# Design review: a minibinder against a bacterial PqqD family protein

The starting design was a 90-residue minibinder that held its target, a bacterial PqqD family protein, with a short strand and two helices.

Target sequence: MNKSKKSFKIADEVVVSKINDESVLLNLNTGIYFQVNDLGSFIISELSEFISLNSLQNKIMKNFDVTASECESDLLKFIEALEEKNLLHFQ

Starting binder sequence: QKILDYIKEYLKFPDPDIRKKLKKIKESEKRKALMKYALKALSKLGDREEKIKFLAKFLDFVDEAEEKGFLENPEKAFEEFLKKFEEENQ

Predicted structure:
């Protein structure tokens, strides 16, 4: 819930390949392999540099037809999932 | 409209030998570039067992390619790996 106060990016040990509008990720330290659809791929592309949760949400709403309440809730859950799988580095 | 639906597949490669060799990929940008080709190919395999087999054979190939100096052209190196891999799985 205080994640809106932090910036985060994809961890340096994660290799990302984009396939069409989707992405595949592999953490070279943990061996975790992760495939995401087009919305997930967009989010991953925005995580190439440190970014806040609020900035991420704004970019998603600019590019996808989602409501603010659904975006905020679902984005937080996605970021928590990435964190649990060791795909994020925090600043 | 559900952000949570964007996760399509998750798996963890548990074999310690595979994880050790994955850590070697970090040693150079050429190994990482080669790994990116392998990731793209992995996404097209529909079976967990096929992904594990593919990754294991790919990681052995990276060590061989380094010894022979083939890492200078990662795209061409990956094309050679694919040819070898497809021949073995005929």
């Amino acid at each position: 819930m205080n994640k809106s106060k932090k910036s985060f990016k994809i961890a340096d040990e994660v290799v990302v390949s984009k396939i069409n509008d989707e992405s595949v990720l592999l953490n070279l330290n943990t061996g975790i392999y992760f495939q995401v659809n087009d919305l997930g791929s967009f989010i991953i592309s925005e995580l190439s540099e440190f970014i806040s949760l609020n900035s991420l949400q704004n970019k998603i709403m600019k590019n996808f037809d989602v409501t603010a309440s659904e975006c905020e809730s679902d984005l937080l859950k996605f970021i928590e999932a990435l964190e649990e799988k060791n795909l994020l580095h925090f600043q | 409209q559900k952000i949570l639906d964007y996760i399509k597949e998750y798996l963890k490669f548990p074999d310690p030998d595979i994880r050790k060799k994955l850590k070697k990929i970090k040693e150079s940008e050429k190994r990482k570039a080669l790994m990116k080709y392998a990731l793209k190919a992995l996404s097209k395999l529909g079976d967990r067992e096929e992904k594990i087999k593919f990754l294991a054979k790919f990681l052995d190939f990276v060590d061989e390619a380094e010894e022979k100096g083939f890492l200078e052209n990662p795209e061409k190196a990956f094309e050679e790996f694919l040819k070898k891999f497809e021949e073995e799985n005929q």

Binder residues 8 to 13 ran alongside target Gly31 to Gln35, joined by backbone hydrogen bonds. Ahead of this strand, binder Ile3 and Tyr6 lay against the target's helices. The binder's first helix covered the target loop at Leu28 and Asn29, while its second laid Met35 and Leu39 on the target's sheet around Val15 and Leu26.

All structures and binding outcomes here were computed, not measured. Every edit was made to the binder, and each candidate was compared with the working design, the best one up to that point.

## 1. Leu22His + Leu42Gln

For Leu22His + Leu42Gln, the computed result was much weaker binding. Binder Leu22 had rested against target Leu28, and Leu42 had grazed target Tyr33. The candidate had no reliable pose, so its contacts could not be read. Both edits replaced leucine with a polar side chain, which may have cost hydrophobic packing at the interface or within the binder.

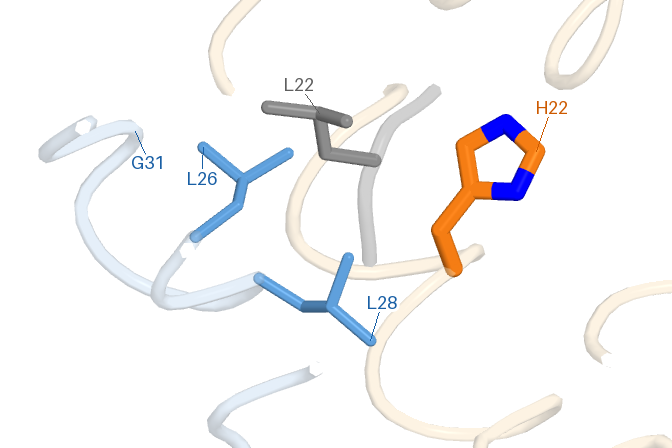
Leu22His laid onto the earlier design's pose near target Leu26, Leu28 and Gly31, with the old side chain gray, the new one orange and target residues blue. These views use one predicted model apiece and draw its polar contacts as dashes; the text counts only contacts that most of the models share.

## 2. Lys8Leu + Glu9Phe + Leu22Lys + Lys51Glu

With Lys8Leu + Glu9Phe + Leu22Lys + Lys51Glu, the binder was predicted to bind far worse. Binder Lys8 had formed a salt bridge with target Glu22, Glu9 had lain against target Tyr33, and Lys51 had brushed the same ring. Again no dependable pose emerged. A charge at position 22 would plausibly suit target Leu28 poorly, but any of the edits could have contributed.

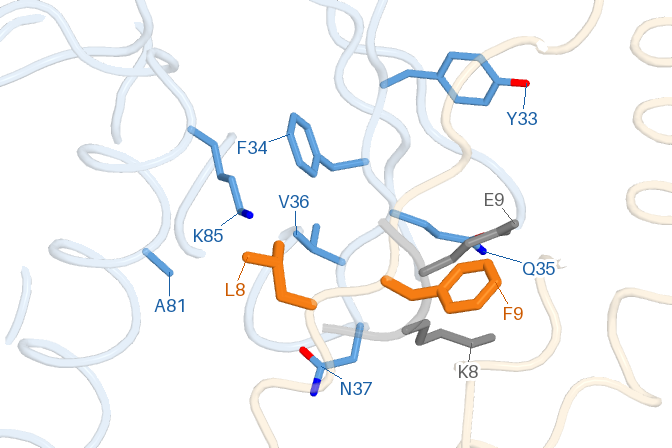
Glu9Phe and Lys8Leu, with target Tyr33 to Asn37, Ala81 and Lys85.

## 3. Lys2Phe + Lys23Ser + Met35Phe + Lys51Arg

The Lys2Phe + Lys23Ser + Met35Phe + Lys51Arg candidate came out as a weaker binder in the prediction. Binder Phe2 found new contacts with target Leu39, Val66 and Asp74, and Phe35 added target Leu28 to methionine's partners. However, the short Ser23 gave up lysine's packing on target Asn29, Arg51 made no lasting contact, and binder Ile7 left target Phe34. The added aromatic contacts apparently did not offset the losses.

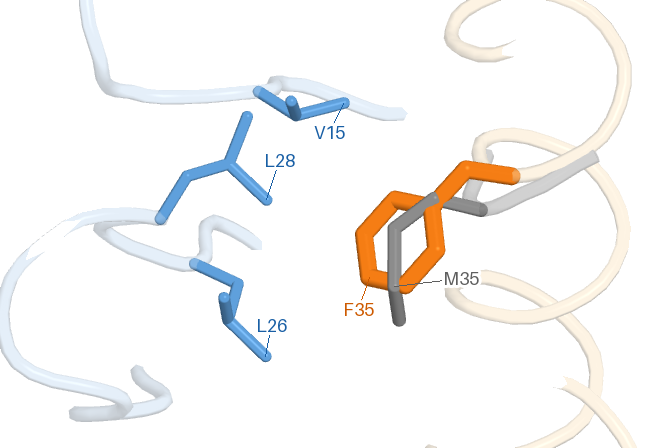
Met35Phe beside target Val15, Leu26 and Leu28.

## 4. Leu22Ala + Leu39Ile

The predicted verdict on Leu22Ala + Leu39Ile was an impaired binder. Binder Ala22 scarcely reached target Leu28. Ile39 kept most of leucine's partners and added target Val16, but traded packing on target Tyr33 for a backbone hydrogen bond. Either the shorter side chain at 22 or the altered branching at 39 could have loosened the hydrophobic fit.

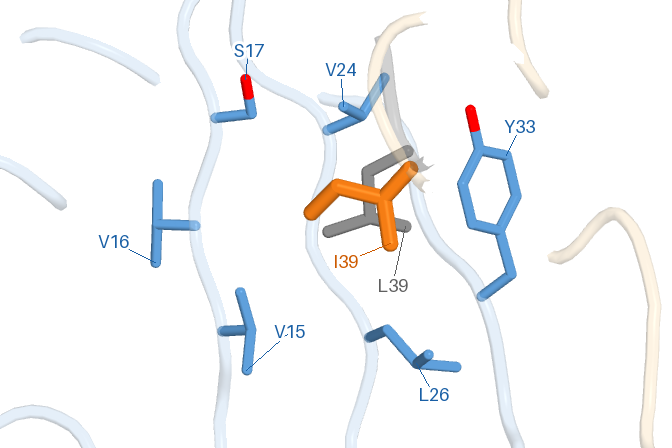
Leu39Ile among target Val15, Val16, Ser17, Val24, Leu26 and Tyr33.

## 5. Lys2Tyr + Leu4Lys + Lys8Ile + Met35Val

Once Lys2Tyr + Leu4Lys + Lys8Ile + Met35Val was introduced, the binder was expected to bind about as before. Binder Ile8 lost the salt bridge to target Glu22 but kept the packing and the backbone bond to target Gln35. Tyr2 gained contacts with target Leu39, Val66 and Asp74, while Lys4 lost a faint one with Asp74. Val35 only skimmed target Val15 and Leu26. Gains and losses may have cancelled, and the starting design remained the working design.

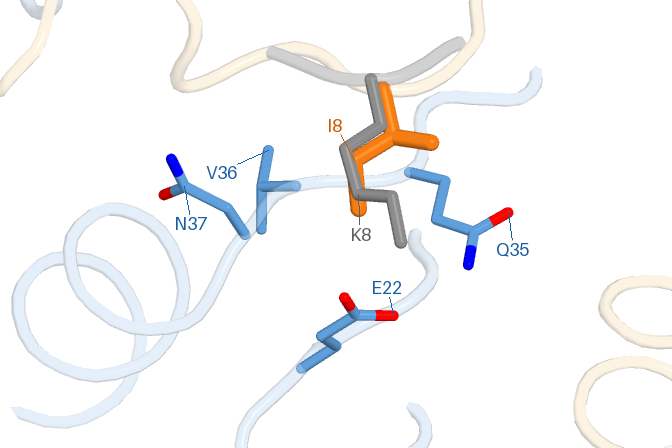
Lys8Ile with target Glu22, Gln35, Val36 and Asn37.

## 6. Lys40Gln + Ser43Ala

Lys40Gln + Ser43Ala moved predicted binding up against the working design. Binder Lys40 had simply leaned on target Ile19. Gln40 kept that contact and added hydrogen bonds to target Ser17 and the backbone of Lys18, as suits an amide that can both donate and accept. Ala43, like the serine, lightly touched target Ile19, Val24 and Tyr33. The new bonds were a likely explanation, though neither edit was tested alone. Both were carried forward.

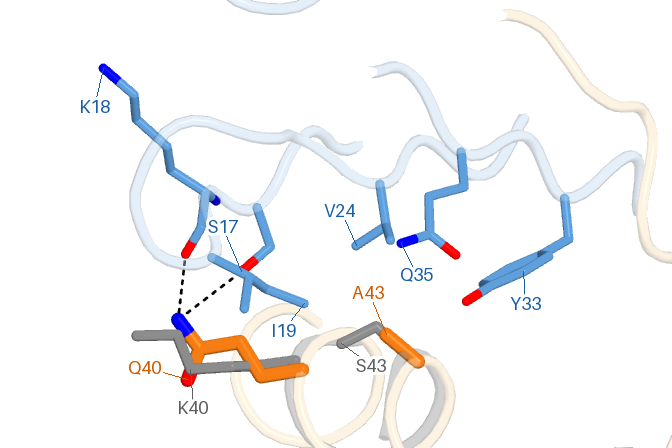
Lys40Gln and Ser43Ala with target Ser17, Lys18, Ile19, Val24, Tyr33 and Gln35.

## 7. Glu9Ser + Tyr10Thr + Pro14Asp + Lys20Arg

For Glu9Ser + Tyr10Thr + Pro14Asp + Lys20Arg, the calculation gave tighter binding. In the working design, binder Glu9 and Tyr10 had made only glancing contacts around target Tyr33. Ser9 now bonded to target Gln35, both backbone to backbone and through a further hydrogen bond, and Thr10 settled against target Phe34 and Lys85. Smaller side chains may have let the strands pair more closely.

Asp14 and Arg20 had no steady target contact, but the unchanged binder Arg19 gained hydrogen bonds to the backbone of target Asn29 and Thr30. All four edits entered the working design.

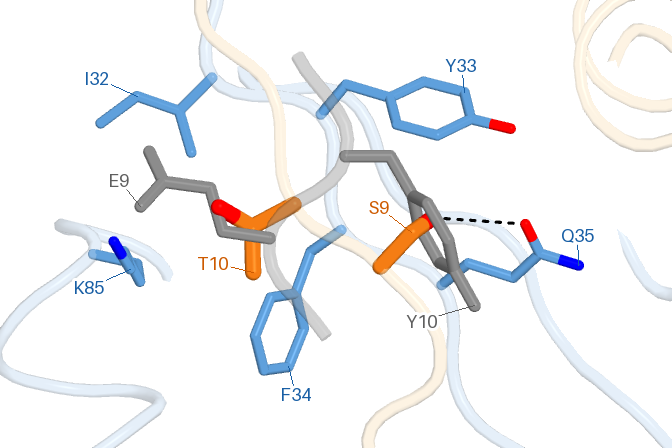
Tyr10Thr and Glu9Ser with target Ile32 to Gln35 and Lys85.

## 8. Lys8Gly + Lys12Asn

With Lys8Gly + Lys12Asn, the binder was predicted to bind about equally well. Binder Gly8 shed the salt bridge to target Glu22 and nearly every other contact, and Asn12 only brushed target Ile32, where lysine had packed. Both lysines therefore seemed dispensable, perhaps because exposed, flexible side chains gain little from such contacts. The working design stayed as it was.

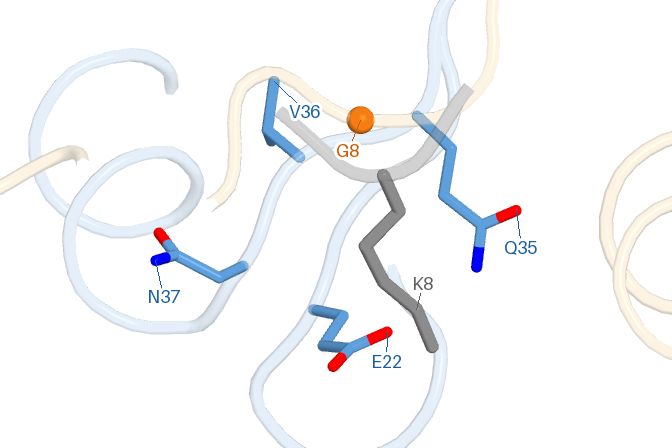
Lys8Gly with target Glu22, Gln35, Val36 and Asn37.

## 9. Ile7Asp + Lys12Asn

The Ile7Asp + Lys12Asn candidate was the stronger binder in the prediction. Binder Asp7 stayed against target Phe34 but lost isoleucine's contact with Phe78, and Asn12 again made only light contact. Binder Tyr6 left target Leu39 and gained Phe34 and Ala81, while Ser9 lost its extra bond to target Gln35 and Thr10 left Phe34.

Lys12Asn had just appeared in a neutral pair, which pointed tentatively to Asp7. It may have helped the loop reseat Tyr6, though the contacts gave no clear explanation. Both edits were kept.

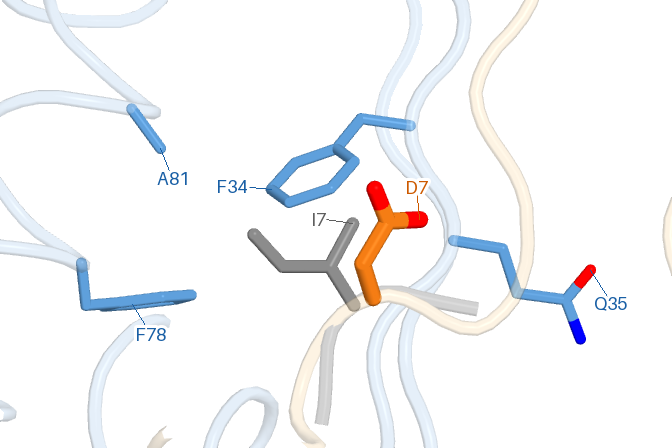
Ile7Asp with target Phe34, Gln35, Phe78 and Ala81.

## 10. Leu11Ile + Glu27Lys

The predicted verdict on Leu11Ile + Glu27Lys was an equivalent binder. Binder Ile11 preserved both the packing and the backbone bond with target Tyr33, as might be expected of a strand-friendly isomer. Position 27 had no steady target contact with either charge. Binder Thr10 gained a hydrogen bond to target Lys85 without evident benefit, and neither edit was kept.

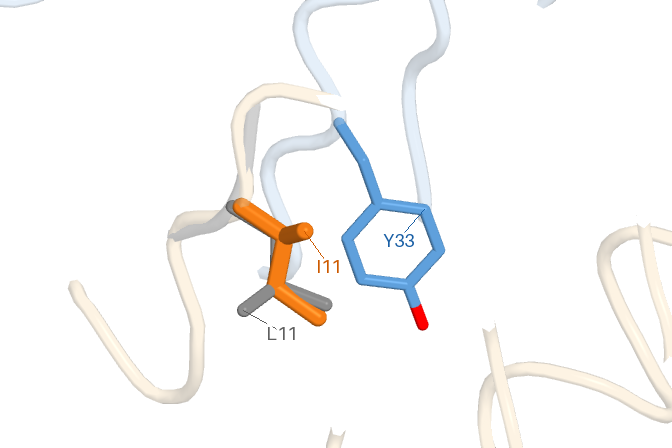
Leu11Ile beside target Tyr33.

## 11. Ser9Met + Thr10Ile + Lys36Leu + Leu42Phe

Once Ser9Met + Thr10Ile + Lys36Leu + Leu42Phe was in place, the binder was expected to bind much more loosely. Binder Leu36 still touched target Ser17, but lost the backbone hydrogen bond to it and the packing on target Val15. Met9 gained contact with target Tyr33, Ile10 reached target Phe34, and Phe42 met Tyr33 as leucine had. The loss at 36 or crowding around Tyr33 may have been responsible, but the contacts hardly explained so large a drop.

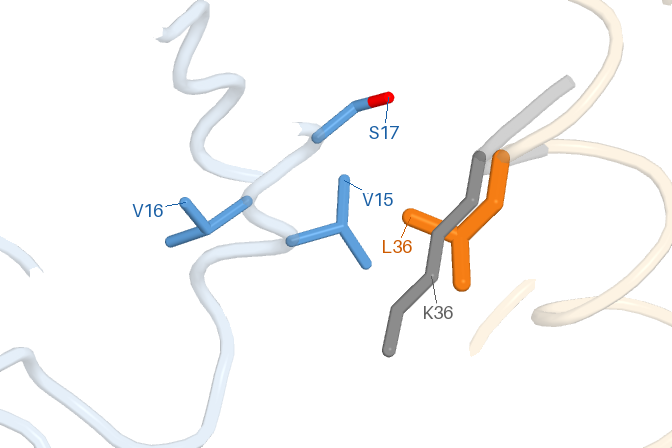
Lys36Leu with target Val15, Val16 and Ser17.

## 12. Leu11Ile + Leu55Met

Leu11Ile + Leu55Met left predicted binding level with the working design. Binder Ile11 again reproduced leucine's contacts with target Tyr33. Met55 just reached target Leu26, probably too lightly to matter, and binder Leu4 slipped off target Lys77. The edits were not carried forward.

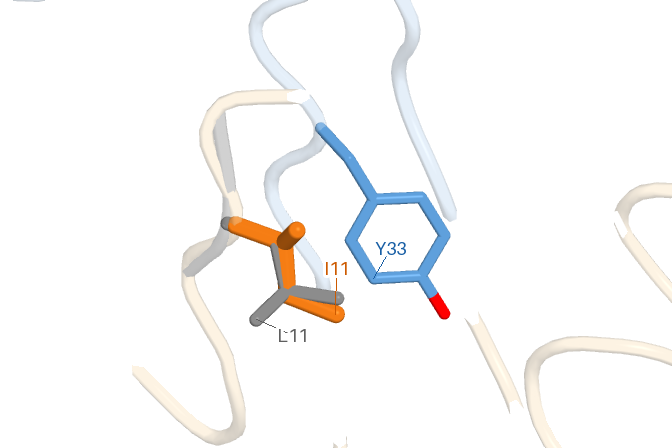
Leu11Ile shown with target Tyr33.

## 13. Gln1Arg + Arg19Met + Lys32Arg + Ala43Asn

For Gln1Arg + Arg19Met + Lys32Arg + Ala43Asn, computed binding was weaker. Binder Arg1 gained a salt bridge to target Asp38, and Arg32 bonded to the backbone of target Asp12. Asn43 pressed on target Ile19 and Val24 and bonded to Gln35. Met19 still touched target Thr30 but could not supply arginine's hydrogen bond to its backbone. That loss, or the cost of placing an amide against hydrophobic residues at 43, may have outweighed the new bonds.

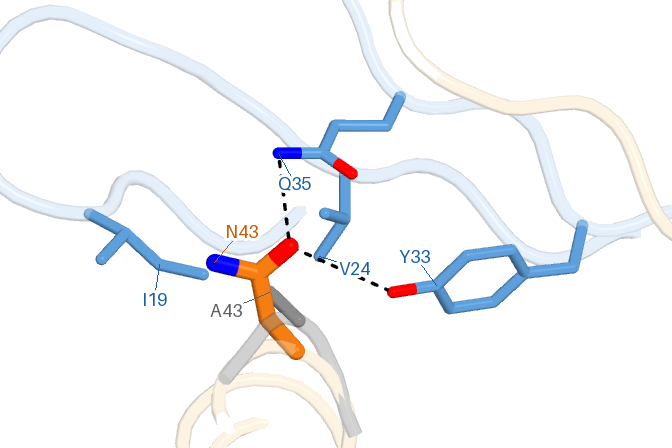
Ala43Asn with target Ile19, Val24, Tyr33 and Gln35.

## 14. Lys8Gly + Leu11Ile

With Lys8Gly + Leu11Ile, the binder was predicted to bind about as well as the working design. Binder Gly8 had no steady contact, Tyr6 lost its backbone bond to target Asn37, and Asp7 left target Phe34. Ile11 held on to target Tyr33, and Thr10 bonded to target Lys85. The salt bridge to target Glu22 again looked optional, and the working design was unchanged.

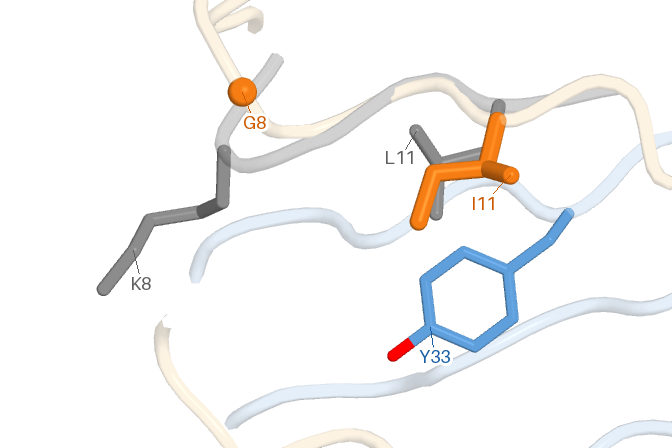
Lys8Gly and Leu11Ile, with the old binder laid onto the new pose and target Tyr33 drawn.

## 15. Asp7Gln + Leu39Tyr

The Asp7Gln + Leu39Tyr candidate fared far worse in predicted binding. Binder Asp7 had touched target Phe34, and Leu39 had nestled among target Val15, Ser17, Val24, Leu26 and Tyr33. The candidate could not be placed reliably. Tyrosine was plausibly too large for that enclosed site, which would fit the earlier setback involving isoleucine if the site demands leucine's shape. Gln7 could not be ruled out.

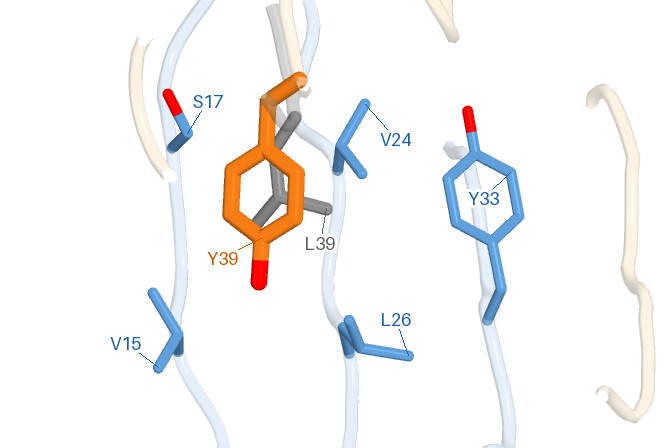
Leu39Tyr with target Val15, Ser17, Val24, Leu26 and Tyr33.

## 16. Asp7Asn + Thr10Leu + Lys26Met + Met35Phe

The predicted verdict on Asp7Asn + Thr10Leu + Lys26Met + Met35Phe was an impaired binder. Binder Met26 kept target Leu28 and reached Glu13, but lost lysine's hydrogen bond to target Asn29. Asn7 stayed on target Phe34, Leu10 joined it there, and Phe35 spread across target Val15, Leu26 and Leu28, while binder Leu42 lost target Tyr33. The missing bond or the bulk at 35 may have mattered, and none of these edits was kept.

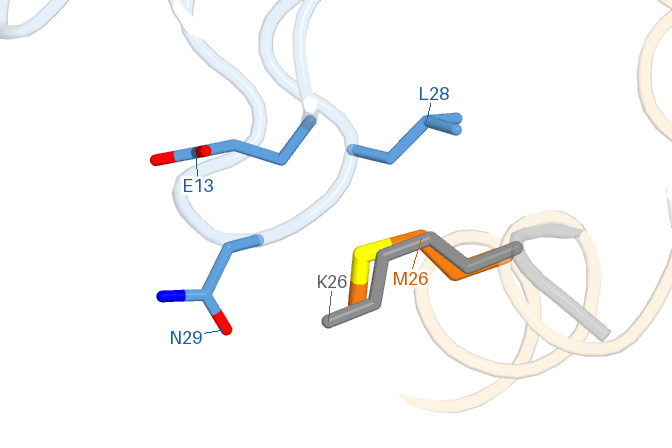
Lys26Met with target Glu13, Leu28 and Asn29.

## The final design and what the target wants

Candidate 9 was the best overall, with a confidently modelled interface and far better predicted binding than the start. It carried Ile7Asp + Glu9Ser + Tyr10Thr + Lys12Asn + Pro14Asp + Lys20Arg + Lys40Gln + Ser43Ala.

Final binder sequence: QKILDYDKSTLNFDDPDIRRKLKKIKESEKRKALMKYALQALAKLGDREEKIKFLAKFLDFVDEAEEKGFLENPEKAFEEFLKKFEEENQ

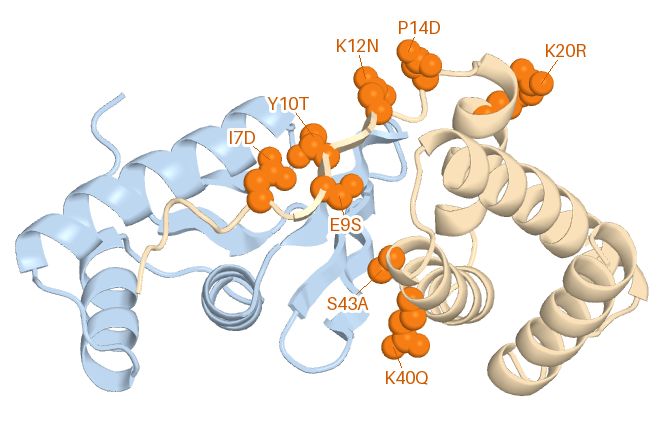
The whole final complex, with the target pale blue, the binder pale orange and side chains that differ from the start as orange spheres.

The predictions favored a binder strand paired with target Gly31 to Gln35, with small polar residues at binder positions 9 and 10 and leucine or isoleucine at 11. The side chains at 8 and 12 seemed to matter little. Ahead of the strand, the preferred arrangement had Asp7 beside Tyr6, whose ring lay on target Phe34, Phe78 and Ala81.

On the helices, they favored leucine at binder 22 against target Leu28, at 39 in the hollow by target Val24 and Leu26, and at 42 against target Tyr33. Around this core, the best design used hydrogen bonds: binder Gln40 to target Ser17 and Lys18, the backbone of Lys36 to Ser17, Arg19 to Thr30, and Lys26 to Asn29.

The predictions argued against replacing those leucines, placing large hydrophobic residues at binder 9 or 10, using phenylalanine at 35, enlarging Ala43, or making the hydrogen-bonding residues nonpolar. Because edits always came in groups, these preferences remain inferences about individual positions.